The surface that the binder covered was built from two kinds of structure. On one side lay helices of the target, presenting a mix of aromatic, aliphatic and polar side chains. Beside them ran strands, including the one at the end of the chain. The target was a bacterial stress-response A/B barrel domain-containing protein, and the binder was a helical miniprotein of 83 residues.

Target sequence: MIVQFMRFAFREDSTEEQKTRALALIRRTAAVESVAFSTVGRLLGDPAEGYTHGYSFGLADLGAFERYMYDPVHLAGDPEILPHYAKLHVGLAVSDDPDPELAAKITAVYQGKLAEYPEWERLMAAIPEVRFG

Starting binder sequence: SEEAERARRALVEIGRQAKARGSSPRGALFKIFFHFMFQGGGSLETDLAIQRAALRAHTDDPDVIRAAEREFLETERERRASQ

Co-folded model of the target and the binder:
Amino acid sequence: MIVQFMRFAFREDSTEEQKTRALALIRRTAAVESVAFSTVGRLLGDPAEGYTHGYSFGLADLGAFERYMYDPVHLAGDPEILPHYAKLHVGLAVSDDPDPELAAKITAVYQGKLAEYPEWERLMAAIPEVRFG
Amino acid sequence: SEEAERARRALVEIGRQAKARGSSPRGALFKIFFHFMFQGGGSLETDLAIQRAALRAHTDDPDVIRAAEREFLETERERRASQ
């Protein structure tokens, strides 16, 4: 199992309708076949750092992680989601998979997506504040 | 160390490829961040030197390099402080 965590906040100039649609698309992305479980909603706590929302999702293995990253629903959603982010925190992944190379393999999936989908790279790079870890 | 030298070579190559593909400086920085996020690193000083070398493979602009360094340090200090 690989579990990943995200925190974000919407841009000040996003309307309530835009925020509501973005959340619906995040939930749709989090419900694709490769995702074993997910939660999307308000972040409980963290007022000092300015994050307001978050989600977590579980992927059964590296194969599921890769299918999630390249899922057509996920790829189609990101152009309608990411432009509304003022802040994004890409949290650490947690895994009970004993593979000592798992971290390198996850890194390779991220690097592959950045290389194959330059639009995704541009969307990520347009987010005003991104943090990792 | 040998691990640090391998990471340096891999990330410098990522910087060169990002330049060749026309990635923005911030796009190249994100490739570097994804590497350190999952593979970790050594001391802050060692990781900063590797990040700087990788970004210099993408650009010679000192303002871009300094901005990327500030973002890297902010991210790393926050991560290390939460331990």

Every structure and every effect on binding described here was computed, not measured.

Helix 2 of the starting binder supplied most of the interface. Its Phe30, Phe33, Phe34, Met37 and Phe38 formed a hydrophobic stripe, while its Arg26 hydrogen-bonded to the target's backbone. Helix 1 and the following loop added polar contacts, and helix 4 lay against the target's C-terminal residues. Each new design carried one or more swaps in the binder and was compared with the reference, meaning the best design up to that point.

The first design combined G27S and F38W, and predicted binding was far weaker. The binder's Gly27 had sat close to the target's Glu121 and Ala125, and its Phe38 had packed against the target's Ala103, Ile106 and Tyr110. Both swaps added bulk to helix 2, so crowding was a plausible cause, but no reliable model of the complex emerged to show it.

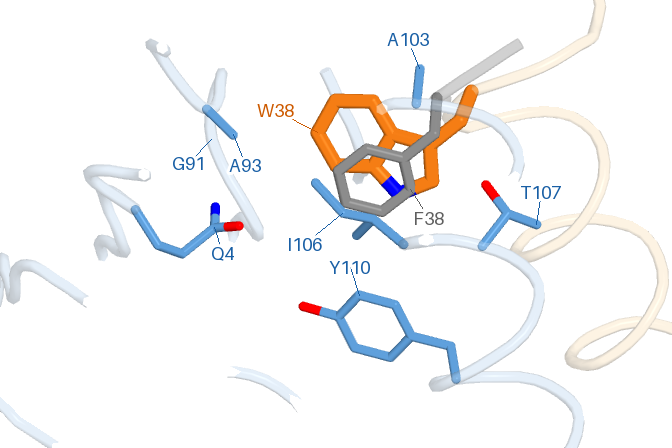
The F38W swap, with the old side chain in gray, the new one in orange and target residues, including Ala103, Ile106 and Tyr110, in blue. Throughout, dashed lines are the polar contacts of just the one model drawn; the text follows the consensus of the predictions, so the two can differ.

With K31H and F38L, the binder was predicted to bind much more weakly. Its Lys31 had lain against the target's Leu114 and formed a salt bridge with Glu121. Histidine, shorter and mostly uncharged, was unlikely to do the same, and leucine at binder position 38 offered the target's Tyr110 no aromatic ring. The design could not be placed with confidence, and the two effects could not be separated.

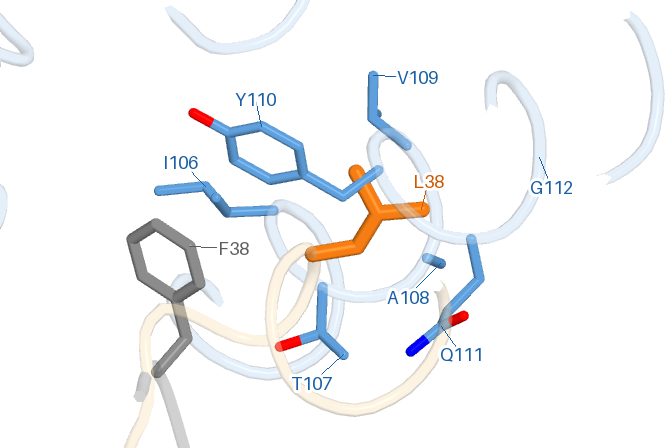
F38L, laid onto the earlier design's pose, near the target's Ile106, Thr107 and Tyr110.

Pairing Q39Y with E74D also made predicted binding far weaker. The binder's Gln39 had rested on the target's Ala104 and Thr107, while Glu74, on helix 4, had paired with the target's Arg131. One swap replaced a flexible amide with a large ring, and the other shortened the reach of an acid. Without a dependable structure, either remained a possible cause.

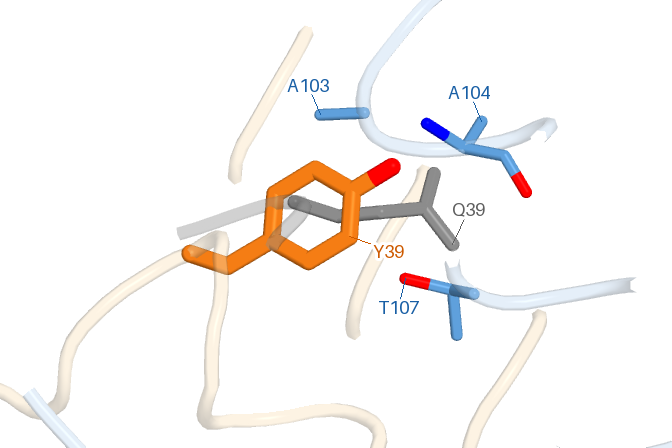
Q39Y beside the target's Ala103, Ala104 and Thr107.

A design carrying S23K, F34Y and E71D was predicted to bind far more weakly, and its position on the target was uncertain. The binder's loop residue Ser23 had hydrogen-bonded to the target's Glu121, whereas its Glu71 had only grazed the surface. Its Phe34 had sat among the target's Tyr110, Leu114 and Phe132. Burying a tyrosine hydroxyl in such nonpolar surroundings may have been costly, although that swap was not isolated.

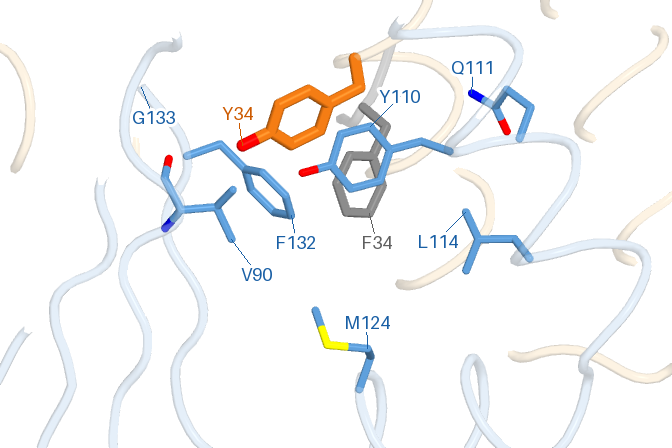
F34Y, superimposed on the earlier design's pose, among the target's Tyr110, Leu114 and Phe132.

Next came G27R, K31T and F33V, which gave much weaker predicted binding and no credible bound arrangement. Arginine put a long side chain where glycine had skimmed the target. Threonine replaced the lysine that had reached the target's Glu121, and valine replaced a ring that had met the target's Phe132. Both threonine and valine branch at the beta carbon, a shape that helices accommodate poorly, so helix 2 itself may also have suffered.

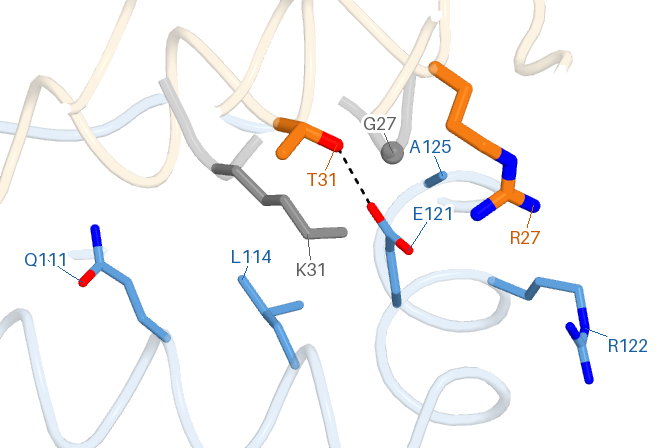
G27R and K31T with the target's Gln111, Leu114, Glu121 and Ala125.

The single swap F30L made predicted binding stronger. The binder's Phe30 had packed against the target's Met124, Ala125 and Val130, and leucine kept those partners while also reaching Phe132. The smaller, more adaptable side chain probably fitted this hydrophobic patch better than a rigid ring. Elsewhere, the binder's Met37 lost touch with the target's Leu92, as did its Gln39 with the target's Thr107. This design became the reference.

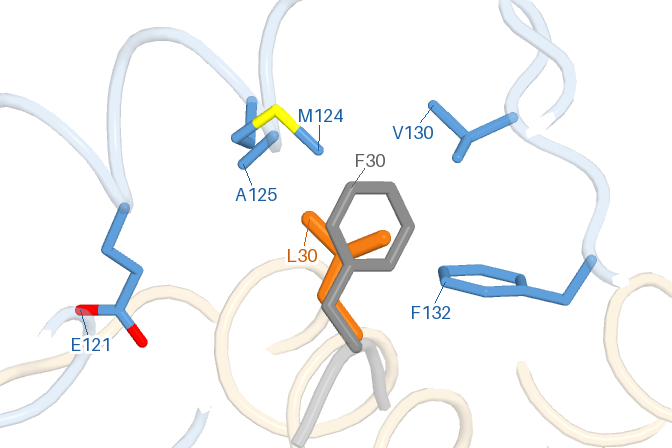
F30L against the target's Met124, Ala125, Val130 and Phe132.

On that background, E78A left predicted binding about the same. The binder's Glu78, on helix 4, had formed a salt bridge with the target's Arg131, which alanine scarcely reached. The bridge from the binder's Glu74 to the same arginine disappeared too. These ion pairs apparently contributed little net energy, as often happens when water competes for the charges. The swap was not kept at this step.

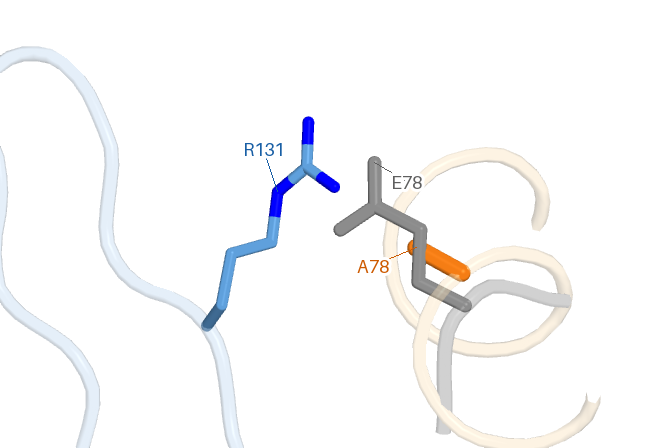
E78A next to the target's Arg131.

Predicted binding was far weaker when R26L and Q39F were made together, and no trustworthy complex was obtained. The binder's Arg26 had donated hydrogen bonds to the backbone of the target's Ala125, Ile127 and Pro128, where a helix gave way to a loop. Leucine had no side-chain donors for those carbonyl groups. That loss was a likely cause, though the new ring at binder position 39, near the target's Ala104, may have contributed.

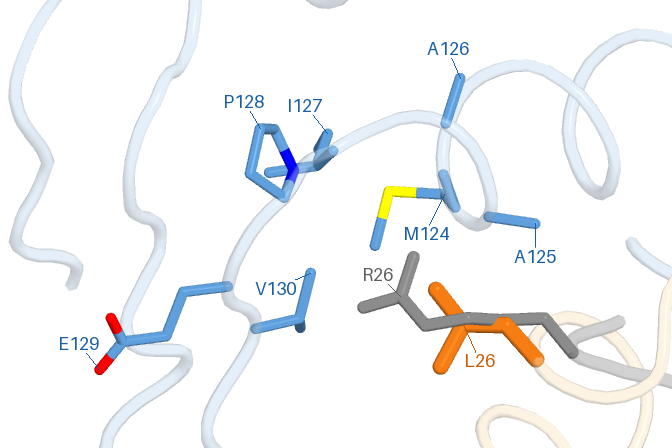
R26L alongside the target's Ala125, Ile127 and Pro128.

The design with K31R and H35Y was predicted to bind more tightly. The binder's Arg31 retained the main-chain hydrogen bond to the target's Gln111 and the packing on Leu114, but not the salt bridge to Glu121. That target glutamate paired instead with Arg21 of binder helix 1, which also gained contact with the target's Pro118 and a hydrogen bond to the Leu114 backbone. The binder's Tyr35, like the histidine before it, only brushed the target's Thr107 and Gln111. The benefit may therefore have come indirectly, through a neighbouring side chain. Both swaps joined F30L in the reference.

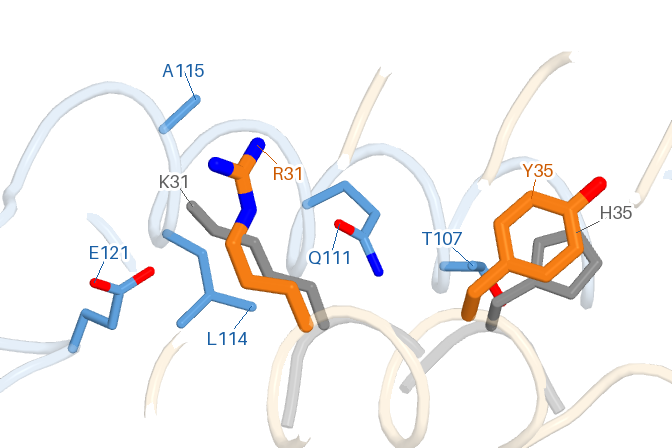
K31R and H35Y near the target's Thr107, Gln111, Leu114 and Glu121.

Combining R26V with F38S led to far weaker predicted binding and no well-defined complex. In the reference, the binder's Phe38 had nestled among the target's Leu92, Ala93, Ala103, Ile106 and Tyr110, a space that a small, polar serine could hardly fill. Valine could not replace the hydrogen bonds of the binder's Arg26. Helix 2 had probably lost a hold near each end.

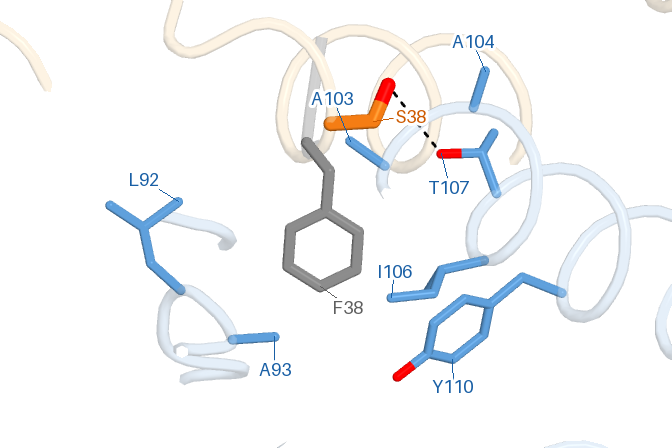
F38S amid the target's Leu92, Ala93, Ala103, Ile106 and Tyr110.

The swaps R26T and T75Y likewise produced a design predicted to bind much more weakly, with no reliable placement. Threonine was polar, but probably too short to span the target carbonyls that arginine had reached. Tyrosine added bulk where the binder's Thr75 had met the target's Arg131. Each replacement of the binder's Arg26 had now fared badly, though always in company with another swap.

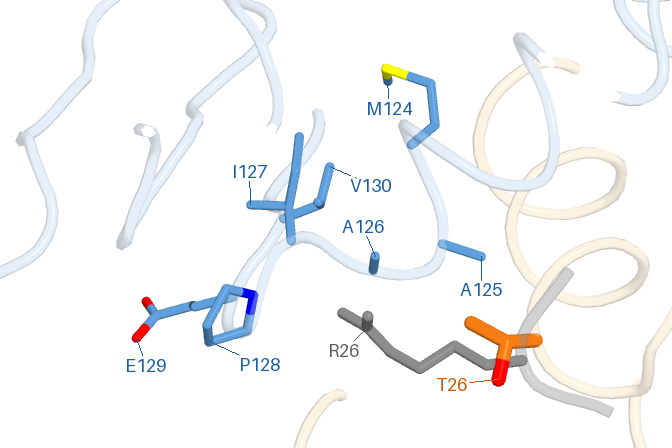
R26T beside the target segment from Met124 to Val130.

For R21K, F33L and T75W together, predicted binding was far weaker. The binder's Lys21 made only glancing contact with the target's Ala115, giving up the arginine's backbone hydrogen bonds, its packing on Pro118 and its salt bridge to Glu121. The binder's Leu33 still packed on the target's Phe132, and its Trp75 both touched that residue and hydrogen-bonded to its backbone. Elsewhere, contacts with the target's Ala93 and Gly133 were lost, and one with Gln111 was gained. The lysine or the bulky tryptophan could have been responsible, but no swap was isolated.

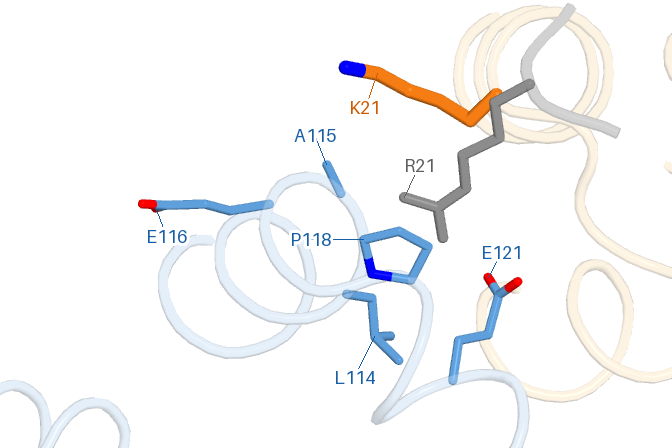
R21K with the target's Leu114, Ala115, Pro118 and Glu121.

A design bearing G27M, F38V and T75D was predicted to bind far more weakly and yielded no dependable structure. Methionine needed room at binder position 27, close to the target's Glu121 and Ala125, while valine offered less surface to the hydrophobic patch around the target's Ile106. Aspartate might in principle have paired with the target's Arg131, but any such benefit did not rescue the combination.

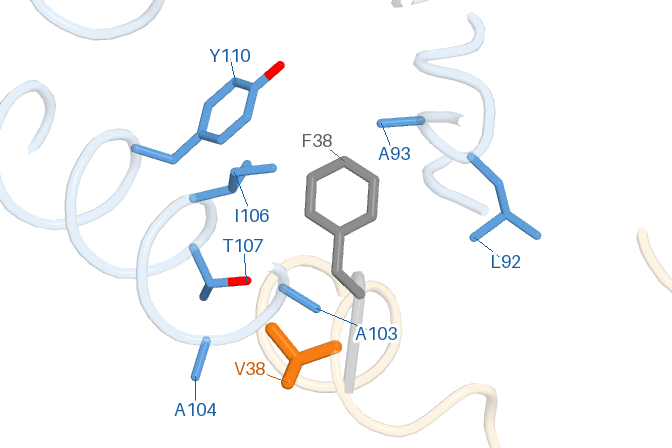
F38V facing the target's Leu92, Ala93, Ile106 and Tyr110.

Much weaker predicted binding also followed R31Y, Y35F and T75V. Tyrosine put a rigid ring where the binder's flexible Arg31 had lain along the target's Leu114. The other swaps each removed a hydroxyl, near the target's Thr107 and Arg131 respectively. The change at binder position 31 was chemically the largest, but the modelled complex was too uncertain to assign a cause.

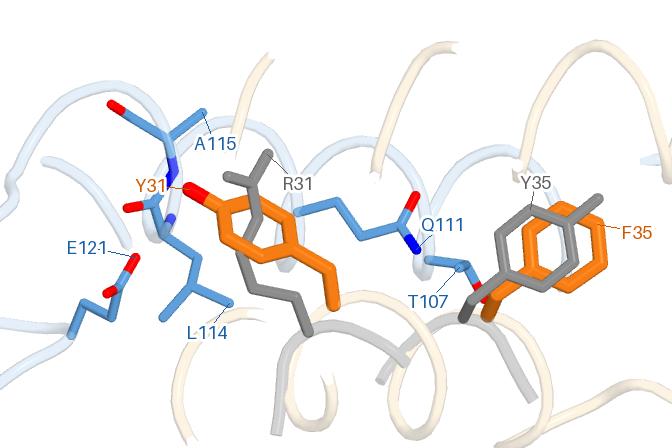
R31Y and Y35F by the target's Thr107, Gln111 and Leu114.

With S24T, F33D and Y35R, predicted binding was again far weaker, and the binder found no convincing position. Its Ser24 and Tyr35 had made only light contact, whereas its Phe33 had packed against the target's Phe132. Setting a charged aspartate against that nonpolar ring was the most obvious liability, because a carboxylate must shed water to be buried.

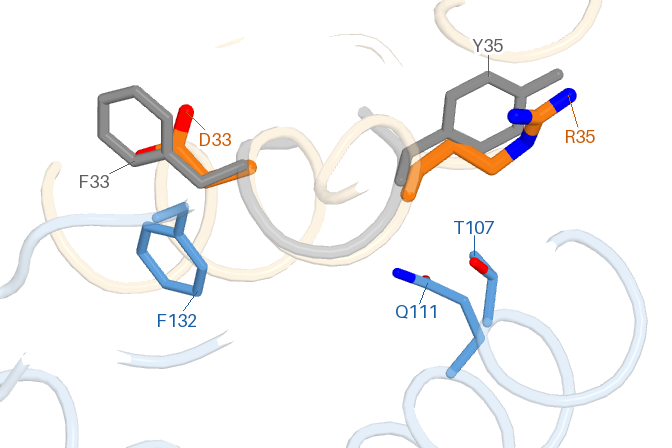
Y35R and F33D with the target's Thr107, Gln111 and Phe132.

The pair F34Q and E71D gave a design predicted to bind much more weakly, without a reliable bound structure. The binder's Phe34 had been surrounded by the target's Val90, Tyr110, Leu114, Met124 and Phe132, while its Glu71 had made no consistent contact. The likelier cause was thus the polar amide placed in the hydrophobic centre, although aspartate could also have destabilized helix 4.

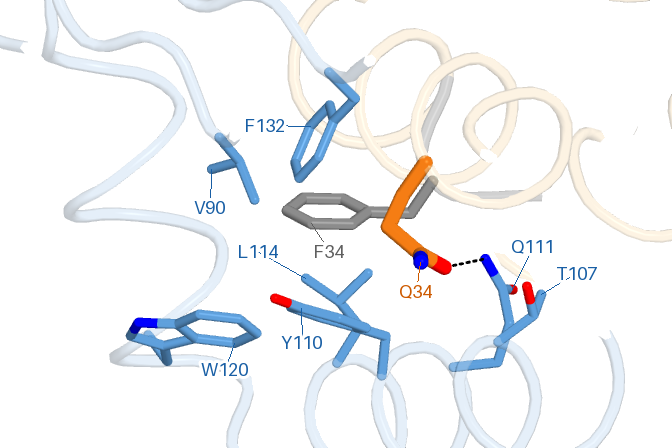
F34Q surrounded by the target's Val90, Tyr110, Leu114 and Phe132.

When F33L was combined with E78A, predicted binding was stronger. Leucine preserved the packing against the target's Phe132, and alanine gave up the salt bridge to Arg131. The binder's Arg31 and Thr75 gained contact with the target's Ala115 and Phe132 respectively, while its Leu30, Met37 and Phe38 each lost some packing. These shifts did not clearly explain the gain. E78A alone had been neutral, which hinted at a role for F33L, but that comparison had used an earlier reference. Both swaps were carried forward.

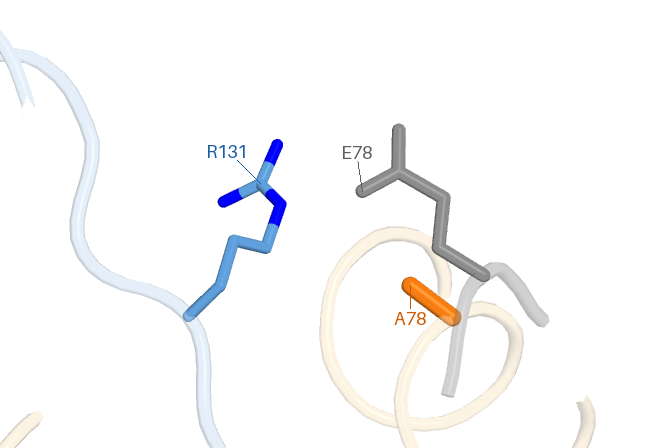
The E78A swap and the target's Arg131.

Adding I14Q, R31N and T75I gave a binder predicted to bind more tightly. On helix 1, Ile14 had hardly reached the target's Gln111, whereas glutamine hydrogen-bonded to it. The binder's Asn31 kept its main-chain hydrogen bond to that same target residue and now packed against it, leaving Leu114 and Ala115. The binder's Ile75 covered the target's Arg131 and Phe132 as threonine had, but with a more hydrophobic side chain.

Elsewhere in this design, the binder's Ser24 gained a main-chain hydrogen bond to the target's Glu121, and its Leu30 and Phe34 reached the target's Phe132 and Trp120 respectively. Its Arg21 lost its hydrogen bonds to the target backbone and its contact with Pro118. A better polar match around the target's Gln111 plausibly helped, but the credit belonged to the set, and all three swaps entered the reference.

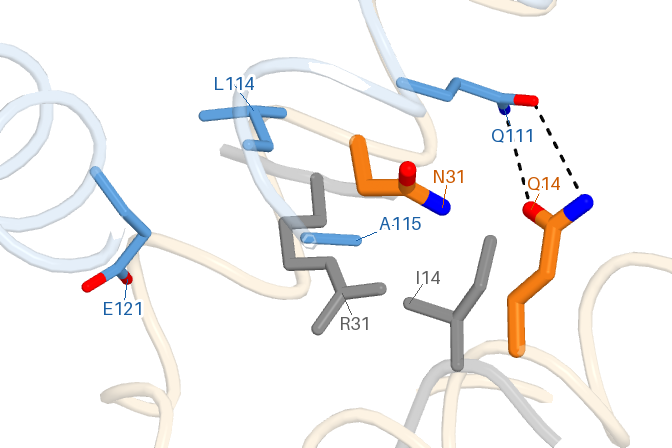
R31N and I14Q near the target's Gln111, Leu114, Ala115 and Glu121.

The combination of F34L and E74D made predicted binding far weaker. The binder's Leu34 still met the target's Tyr110 and Phe132 and picked up Gln111, but it no longer reached Val90, Leu114 or Trp120. The shorter Asp74 of the binder lost its hold on the target's Arg131. The binder's Tyr35 and Ile75 also lost some packing, while its Met37 gained the target's Val90. Since salt bridges to the target's Arg131 had earlier been lost at little cost, the missing ring was the more probable cause. The reference was unchanged.

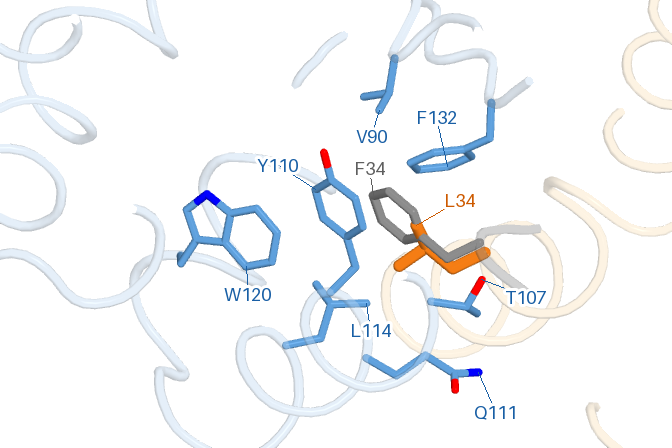
F34L among the target's Val90, Tyr110, Leu114, Trp120 and Phe132.

The best design overall therefore differed from the start by I14Q, F30L, K31N, F33L, H35Y, T75I and E78A, with binder position 31 having passed through arginine. It was predicted to bind far more tightly than the starting binder, and its interface was modelled with confidence.

Final binder sequence: SEEAERARRALVEQGRQAKARGSSPRGALLNILFYFMFQGGGSLETDLAIQRAALRAHTDDPDVIRAAEREFLEIERARRASQ

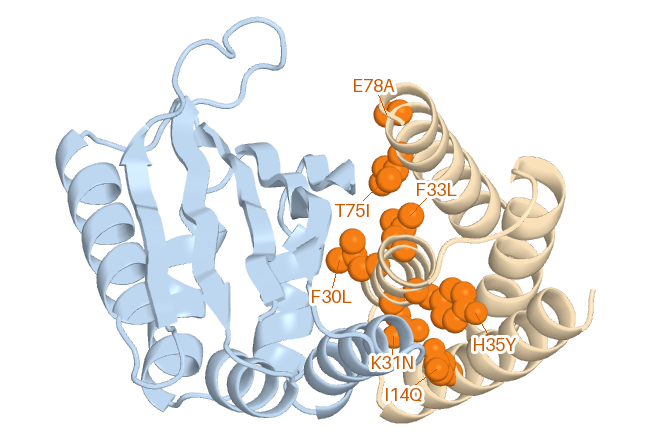
The whole final complex, with the target in pale blue, the binder in pale orange and the side chains that differ from the start as orange spheres.

Taken together, the predictions favored a hydrophobic stripe on binder helix 2, with side chains sized to their sites. Phenylalanine was preferred at position 34, among the target's Val90, Tyr110, Leu114, Trp120 and Phe132, and at position 38, against the target's Ala93, Ile106 and Tyr110. Leucine suited binder position 30, the only improvement traced to a single swap, and served well at position 33. The binder's Met37, never varied, completed the packing around the target's Phe132.

Around that stripe, the predictions favored arginine at binder position 26 for the target's backbone carbonyls, and amides at positions 14 and 31 for the target's Gln111. The best design also set its Tyr35 on the target's Thr107 and its Ile75 on the target's Arg131 and Phe132, and it needed no acid at position 78. Predicted binding was far weaker in every design that replaced the binder's Arg26, Phe34 or Phe38, gave Gly27 a side chain, or put an aromatic ring at position 39 or 75. Those swaps always came with others, so their individual costs remained inferences, but they were the changes that the predictions most consistently argued against.